Antibody Fv replacements against a bacterial acyl carrier protein

The target was a bacterial acyl carrier protein, a type of small protein that holds acyl intermediates during biosynthesis. Its site spanned several helices and the adjoining loops, mixing nonpolar surface with acidic and basic side chains.

Target sequence: MDAQTLHDKLTGVFRAVFGSDTLTVTDATTAADVEGWDSLAQINLVVGAEEAFAVRFAVAEIRALKDVGGFKALIATKIQAAGR

Starting Fv: VH: QVQLQQSDAELVKPGASVKISCKASGYKFGLSIIHWAKQKPEQGLEWIGYIYTFEDIIKYNEKFKGKATLTADKSSSTAYMQLNSLTSEDSAVYFCKRLNFQHWGQGTTLTVSS VL: DIQMTQSPASLSVSVGETVTITCRASENISFKLAWYQQKQGKSPQLLVYAADELVDGVPSRFSGSGSGTQYSLKINSLQSEDFGSYYCQHLRYTPGTFGGGTRLEIK

The predicted pose of the binder on its target:
């Protein structure tokens, strides 16, 4: 999966969780940058990404995330590890 | 503010089909993940499947493959679950919900009786 | 599929008592567990996610704990509004299966 496709799919997950068709994210985007990104929204983002990308994350990996760029890197790593 | 309104209770005969609706408001439906669950009075909750309307991804619990068909109509902001070849074992309350945890519909009671 | 064994199936208790409900998973679910409360005739309501994170607005007398395959929901100083059914759900893999439920009744 190329980087733009991954970014677009992840943006879709964000939009679904926050109910916004205009929300955009960048690699530098953090929870402070998005209204309503609390702990529950974060769990929905994680579970939504697991479903959208057919990957699984450990709790420790999720707790280590700082921004969207880190999330994209983690997703890419999981996809590659699954031979996709 | 997010609301899911399900269709009314159904009383149907064995062998029939039924289509339960789940109409969404308060968010952009084309960007939805809608899950469906079954609840029988003494057997708890069972996950049926989900539809991810943004990517046109549909996933089923193996137990419900062939029994349930999930669809969505973005123009009406409505998700649907069709249940085929109904038996008394299909009598239950069926819920739709947005995302994994949140925003459940009120439930649709299905009674299959001869 | 991961099987969730929830116990007890029912409990008769008085207001003010402390209640513990348990869920055992057939394999490690790595804290990916949610607890729901369901009042009769209503849809389930999320109480706890990620094993121990309370949803905003849930009273602090509720707490979740556990790890690996063993998880618990504790209700301290039970109130009359706490009676109903309780369910756990794992979210480690699809399908996310539910425990069989615990009916909490007034003694």
């Amino acid at each position: 999966m190329d980087a733009q496709t991954l970014h677009d799919k992840l943006t879709g997950v964000f939009r679904a969780v926050f109910g916004s068709d205009t929300l955009t994210v960048t690699d530098a985007t953090t929870a402070a940058d998005v209204e309503g990104w609390d702990s529950l929204a974060q769990i929905n983002l994680v579970v939504g990404a697991e479903e959208a990308f057919a990957v699984r994350f450990a709790v420790a990996e999720i707790r280590a995330l700082k921004d969207v760029g880190g999330f994209k890197a983690l997703i890419a790593t999981k996809i590659q590890a699954a031979g996709r | 503010q997010v609301q899911l309104q399900q269709s009314d209770a159904e009383l149907v005969k064995p062998g029939a089909s039924v289509k339960i609706s789940c109409k969404a408001s308060g968010y952009k439906f084309g960007l939805s993940i809608i899950h469906w669950a079954k609840q029988k009075p003494e057997q708890g909750l069972e996950w049926i499947g989900y539809i991810y309307t943004f990517e046109d991804i549909i996933k089923y619990n193996e137990k419900f493959k062939g029994k349930a068909t999930l669809t969505a109509d973005k123009s009406s902001s409505t998700a649907y679950m069709q249940l085929n070849s109904l038996t008394s074992e299909d009598s239950a309350v069926y819920f739709c919900k947005r995302l994994n945890f949140q925003h459940w519909g009120q439930g649709t009671t299905l009674t299959v009786s001869s | 599929d991961i099987q969730m064994t929830q116990s007890p199936a029912s409990l008769s208790v008085s207001v003010g008592e402390t209640v513990t409900i348990t869920c055992r998973a057939s394999e490690n679910i790595s804290f990916k567990l949610a607890w729901y409360q369901q009042k009769q005739g209503k849809s389930p309501q999320l109480l706890v996610y990620a094993a121990d994170e309370l949803v905003d607005g849930v009273p602090s007398r509720f707490s979740g704990s556990g790890s690996g395959t063993q998880y618990s929901l504790k209700i301290n100083s039970l109130q009359s509004e706490d009676f109903g059914s309780y369910y756990c759900q794992h979210l480690r893999y699809t399908p996310g299966t539910f425990g069989g439920g615990t009916r909490l009744e007034i003694k």

All structures and binding outcomes here were computed, not measured. Binder residues carry H: for the heavy chain or L: for the light chain, and target residues have no prefix. Numbering runs sequentially along each chain and follows no antibody scheme. Each round was compared with the parent sequence, meaning the best design up to that point.

Round 1. For the variant with H:R98F in CDR-H3 and L:K32S in CDR-L1, predicted affinity fell relative to the parent sequence. H:R98 had hydrogen-bonded to the backbone of A16 and V17, while L:K32 had formed a salt bridge with E50 and a hydrogen bond to the F57 backbone. The variant could not be placed reliably on the target, so its contacts were unknown. Losing these polar anchors was a plausible cause, but neither replacement could be singled out, and both were dropped.

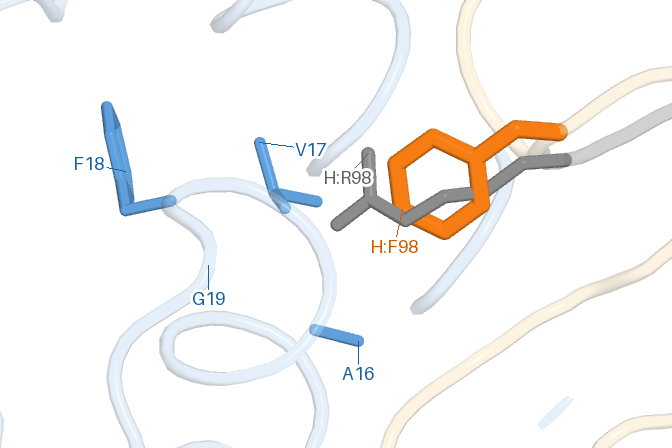
H:R98F beside A16, V17, F18 and G19, with the old side chain in gray, the new one in orange and target residues in blue. Only one of the repeated predictions is pictured each time, with dashes for its possible hydrogen bonds; the text goes by what most predictions agree on, which may be fewer bonds.

Round 2. With L:Y93F in CDR-L3, the modelled complex seemed about as tightly bound as before. Either ring lay against R56, and H:F101 added a contact with N44. The tyrosine hydroxyl appeared dispensable, but removing it brought no clear benefit and the parent sequence stayed.

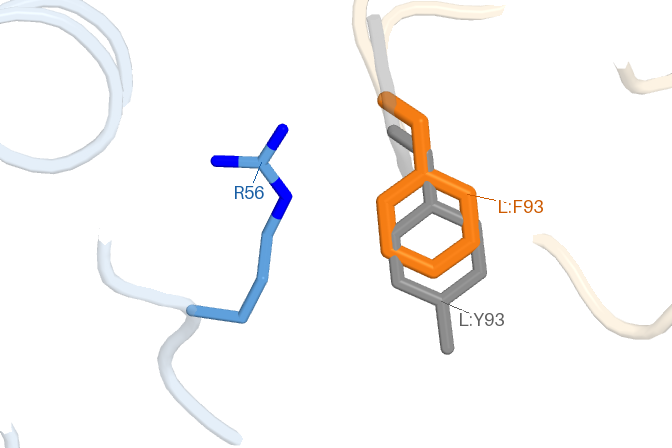
L:Y93F next to R56.

Round 3. Versus the parent sequence, H:L31V in CDR-H1 together with H:E55F in CDR-H2 was predicted to bind better. H:L31 had rested on R15, A16 and D21, whereas the shorter valine made no lasting contact. H:E55 had only grazed K9, but phenylalanine covered K9, G12, V13 and A52, a patch whose small and nonpolar residues would suit a ring. H:Y27, H:F29 and H:S32 also gained contacts with G19, D21 and A16, respectively. Neither replacement was tested alone, so the credit belonged to the pair, and both were carried forward.

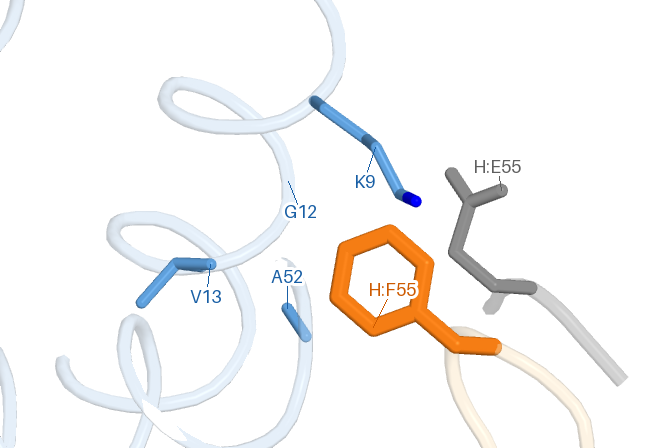
H:E55F with K9, G12, V13 and A52.

Round 4. H:R98V in CDR-H3 left the Fv a far weaker predicted binder. The arginine had bonded to the A16 and V17 backbone, which a valine side chain cannot do, and no trustworthy binding position emerged. Backbone carbonyls near the end of a helix often welcome a positively charged donor, which could explain why both variants lacking H:R98 fared poorly. The arginine was retained.

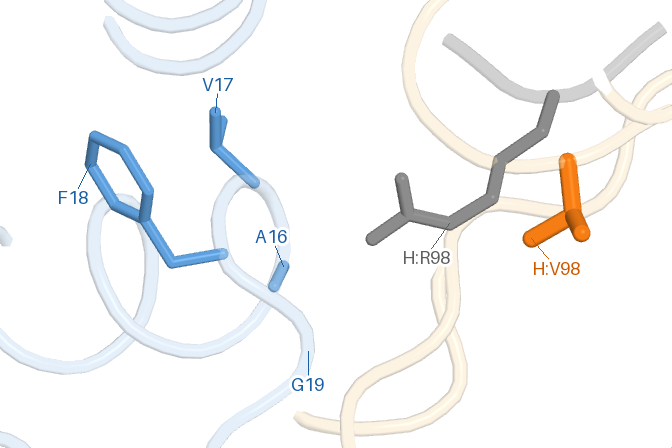
H:R98V near A16, V17, F18 and G19.

Round 5. For H:F29H in CDR-H1, the model expected binding to hold roughly steady. Phenylalanine had leaned on S20 and D21. Histidine still touched D21 and hydrogen-bonded to it, but the salt bridge from H:K28 to D21 disappeared. One polar interaction may simply have offset the other, and the replacement was not adopted.

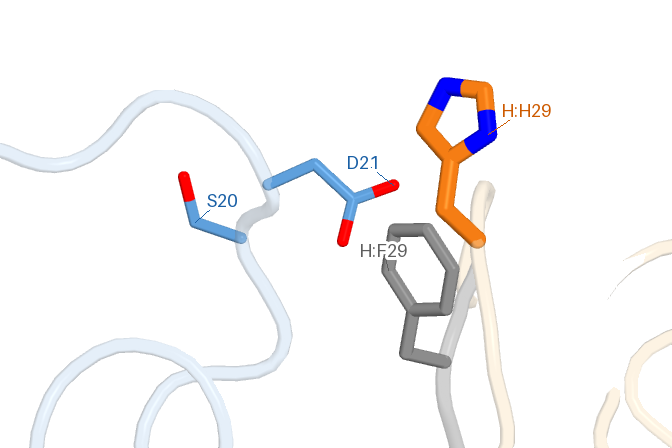
H:F29H alongside S20 and D21.

Round 6. Relative to the parent sequence, H:Y27D in CDR-H1 made the predicted interaction weaker. The tyrosine had lain against F18 and G19, while aspartate kept no consistent hold on the target. A short, charged side chain probably could not replace the ring's broad surface, and H:Y27 stayed.

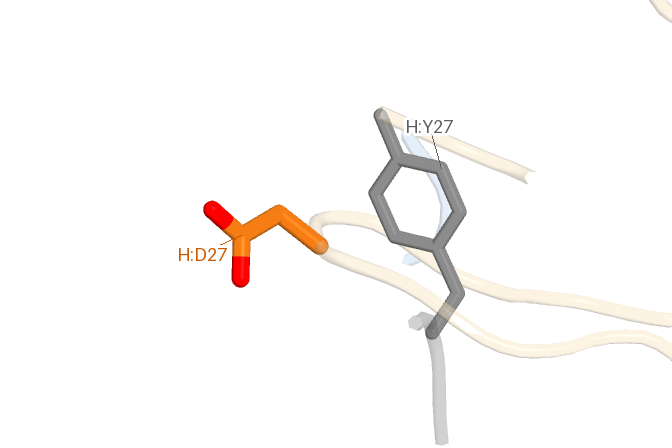
H:Y27D, with the old binder laid onto the new pose and no target residue close enough to be drawn.

Round 7. For the H:Y52K variant, altered in CDR-H2, predicted affinity dropped. Tyrosine had sat against G48 and E51. Lysine formed a salt bridge with E51, but the binder shifted: H:F55 left K9 and G12, H:F29 left D21, and L:R92 came near the like-charged R56. H:K28 gained a backbone-to-backbone hydrogen bond with G19. The new polar links apparently did not repay the lost packing, and the parent sequence stood.

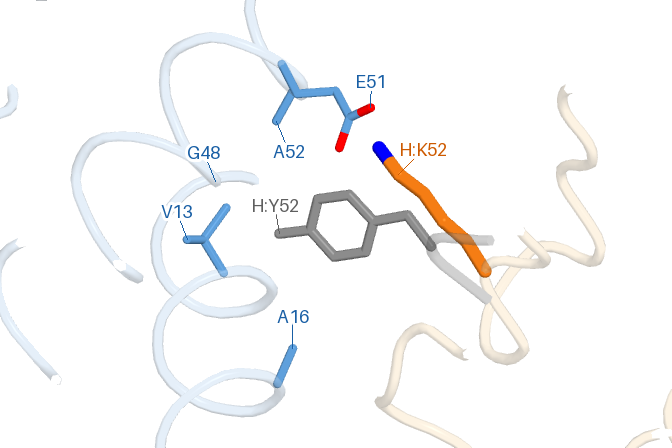
H:Y52K among V13, A16, G48, E51 and A52.

Round 8. With L:R92Y in CDR-L3, the predicted complex seemed about as tight as that of the parent sequence. Arginine had scarcely reached R56, whereas the tyrosine residue hydrogen-bonded to it through its own backbone. H:K59 no longer sat near the like-charged R56, but H:F29 lost its contact with D21. These changes may have cancelled out, and the replacement was set aside.

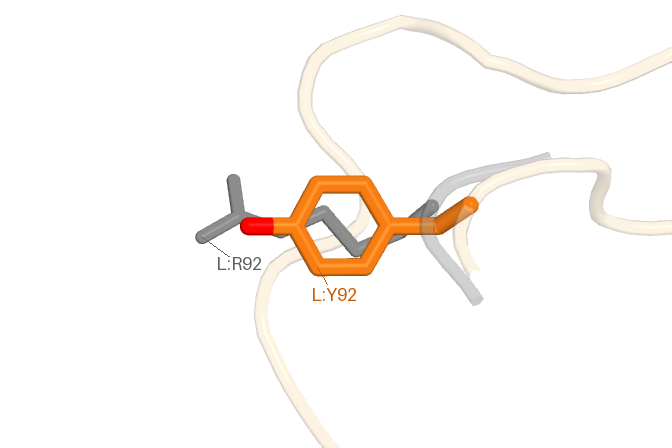
L:R92Y, with no target residue close enough to be drawn.

Round 9. Versus the parent sequence, H:F101Q in CDR-H3 was expected to bind worse. The ring had rested on I43, and glutamine hydrogen-bonded to N44 instead. H:Y52 also lost its packing with G48 and E51, and H:R98 lost its bond to A16. Hydrophobic contact here seemed to help seat the surrounding interface, so H:F101 remained.

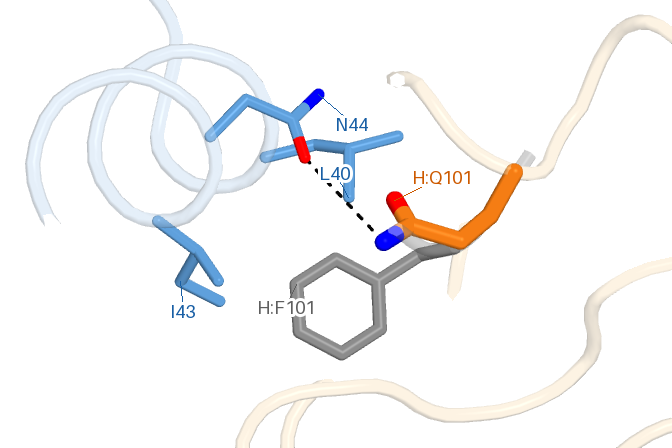
H:F101Q beside L40, I43 and N44.

Round 10. L:R92F in CDR-L3 left the Fv a stronger predicted binder. Where arginine had only brushed R56, the new residue made a backbone hydrogen bond to it. Framework residue L:Y49 gained a bond to the L40 backbone, while the H:K28 salt bridge to D21 was lost. Tyrosine had made the same kind of bond to R56 and also removed the positive charge, so the contacts did not clearly explain the advantage of phenylalanine. L:F92 joined the parent sequence.

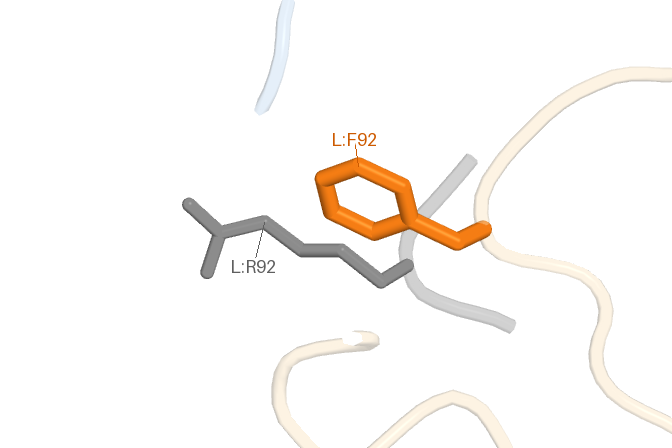
L:R92F, shown without target residues because none is close enough.

Round 11. For L:K32D in CDR-L1 combined with L:F92Q in CDR-L3, the model expected binding to fall. The L:K32 salt bridge with E50 vanished, and aspartate found no stable partner, plausibly because E50 is also negative. Glutamine kept only marginal contact with R56 in place of the backbone bond. Contacts from H:F101 to N44 and L:F31 to V59 went too, as did the L:Y49 bond to L40. The two effects could not be separated, and neither replacement was kept.

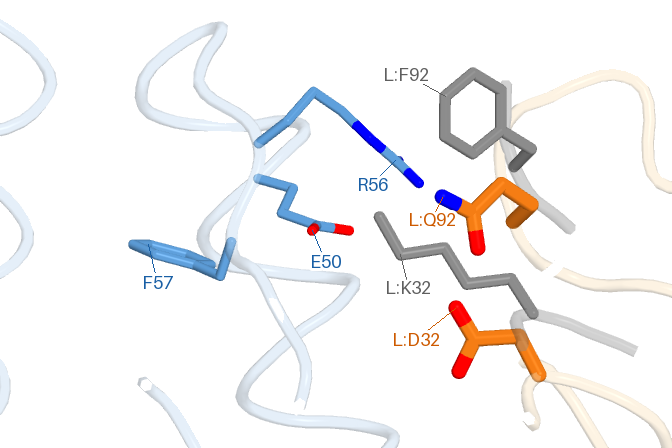
L:K32D and L:F92Q with E50, R56 and F57.

Round 12. Relative to the parent sequence, H:Y27R in CDR-H1 plus H:K59R in CDR-H2 made the modelled interaction much weaker. H:R27 hardly reached G19, where tyrosine had packed, and H:R59 failed to keep the lysine's salt bridge with E51 despite carrying the same charge. H:F29 also came away from G19 and S20, and H:Y52 from G48. Side-chain shape probably mattered, though either replacement could have dominated. Both were discarded.

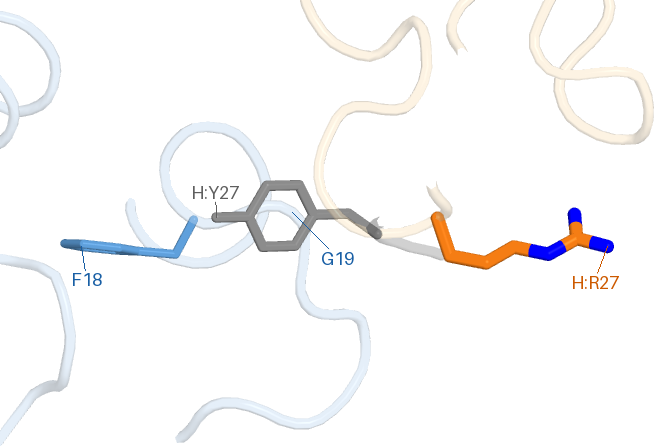
H:Y27R near F18 and G19.

Round 13. For the H:F29N variant, altered in CDR-H1, predicted affinity rose. Phenylalanine had lain along G19, S20 and D21. Asparagine kept the G19 and S20 contacts and hydrogen-bonded to the R15 backbone, while framework residue H:K74 gained a salt bridge with D21. A compact amide may have suited this polar loop better than a ring, although the histidine comparison had used an earlier parent sequence. H:N29 was carried forward.

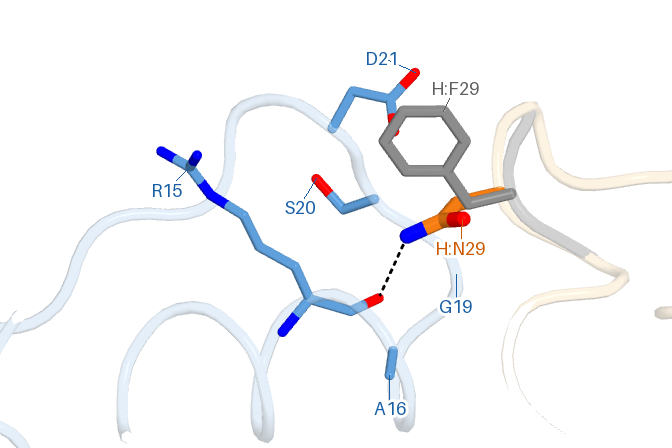
H:F29N with R15, A16, G19, S20 and D21.

Round 14. With H:F54Y in CDR-H2, the computed complex seemed about as tightly bound as before. Tyrosine preserved the contact with G12 and extended to R15. H:N29 left S20 and exchanged its bond to the R15 backbone for one to D21, suggesting that its exact partner was not critical. H:F54 stayed.

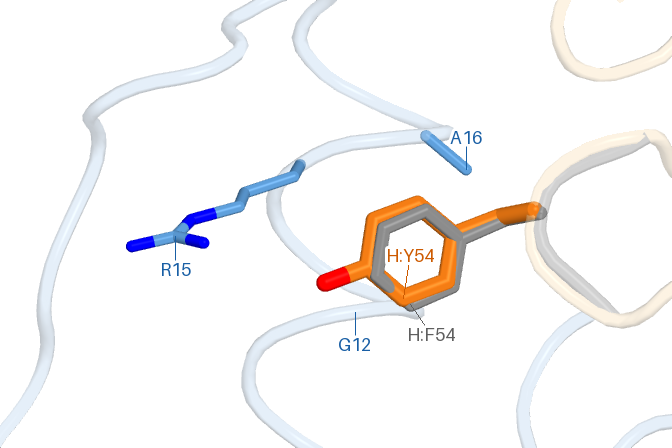
H:F54Y next to G12, R15 and A16.

Round 15. Versus the parent sequence, H:Y52W in CDR-H2 was predicted to bind worse. Tryptophan added V13, A16 and A52 to the existing G48 and E51 contacts, but gave up the tyrosine's hydrogen bond to the G48 backbone. H:N29 again switched from R15 and S20 to D21, and L:D52 lost its salt bridge with R63. As with lysine, the side chain perhaps fitted less well than tyrosine and disturbed contacts elsewhere. It was not adopted.

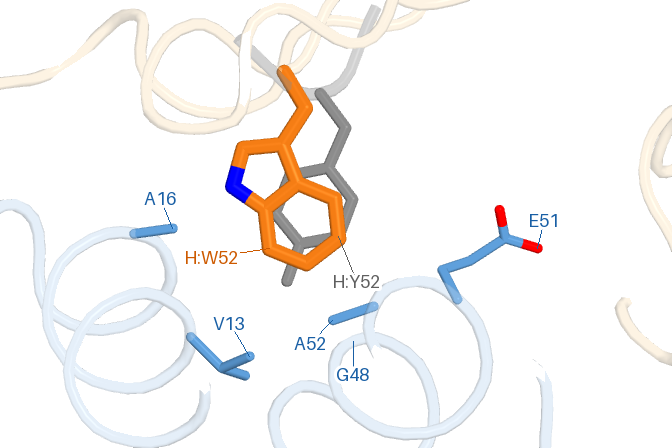
H:Y52W among V13, A16, G48, E51 and A52.

Round 16. H:K28P in CDR-H1 together with H:Y52W in CDR-H2 left the Fv a far weaker predicted binder. Proline, like lysine, only skimmed G19 and D21, and tryptophan again spread wider at the cost of the G48 bond. The H:K74 salt bridge with D21 and the H:F101 contact with N44 were lost. Since tryptophan alone had cost less, proline seemed to add harm, possibly by constraining the loop. Neither replacement was kept.

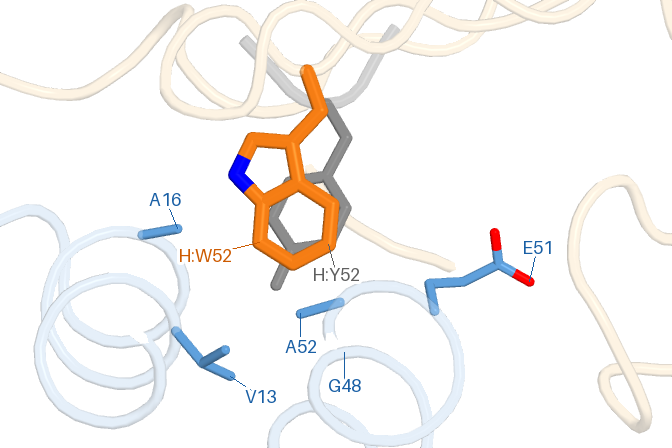
H:Y52W from the double replacement, with V13, A16, G48, E51 and A52.

The best design overall came from round 13 and carried H:F29N, H:L31V, H:E55F and L:R92F. It was predicted to bind far better than the starting Fv, with a confidently modelled interface.

Final Fv: VH: QVQLQQSDAELVKPGASVKISCKASGYKNGVSIIHWAKQKPEQGLEWIGYIYTFFDIIKYNEKFKGKATLTADKSSSTAYMQLNSLTSEDSAVYFCKRLNFQHWGQGTTLTVSS VL: DIQMTQSPASLSVSVGETVTITCRASENISFKLAWYQQKQGKSPQLLVYAADELVDGVPSRFSGSGSGTQYSLKINSLQSEDFGSYYCQHLFYTPGTFGGGTRLEIK

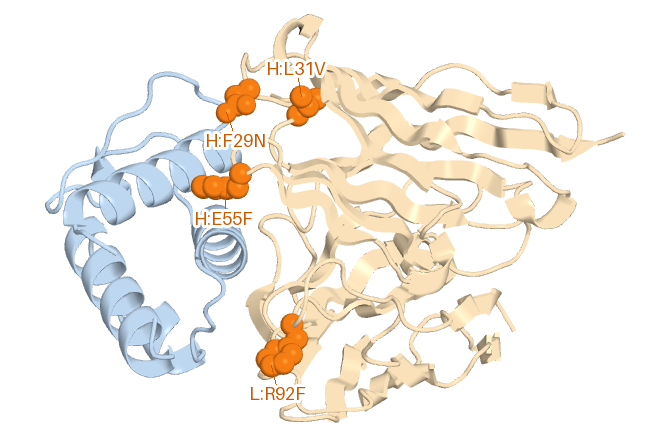
The whole final complex, with the target in pale blue, the binder in pale orange and side chains that differ from the start as orange spheres.

For this target, the predictions favored aromatic rings against the helices and their edges: H:Y27 at F18 and G19, H:Y52 at G48 and E51, H:F101 at L40, I43 and N44, and H:F55, introduced with H:V31, over K9, G12, V13 and A52. Among polar contacts, they favored arginine at H:98 for the A16 and V17 backbone and a small amide at H:29 for the loop around G19. Lysines at L:32 and H:59, facing E50 and E51, looked worth keeping, though both were changed only in pairs. Near R56, phenylalanine was preferred at L:92, while L:93 accepted either phenylalanine or tyrosine, as did H:54 at G12. The predictions argued against nonpolar replacements for H:R98, charged or amide replacements for the rings at H:27, H:52 and H:101, tryptophan at H:52 and probably proline at H:28. An added salt bridge, hydrogen bond or wider footprint did not ensure better predicted binding when established contacts were lost in exchange.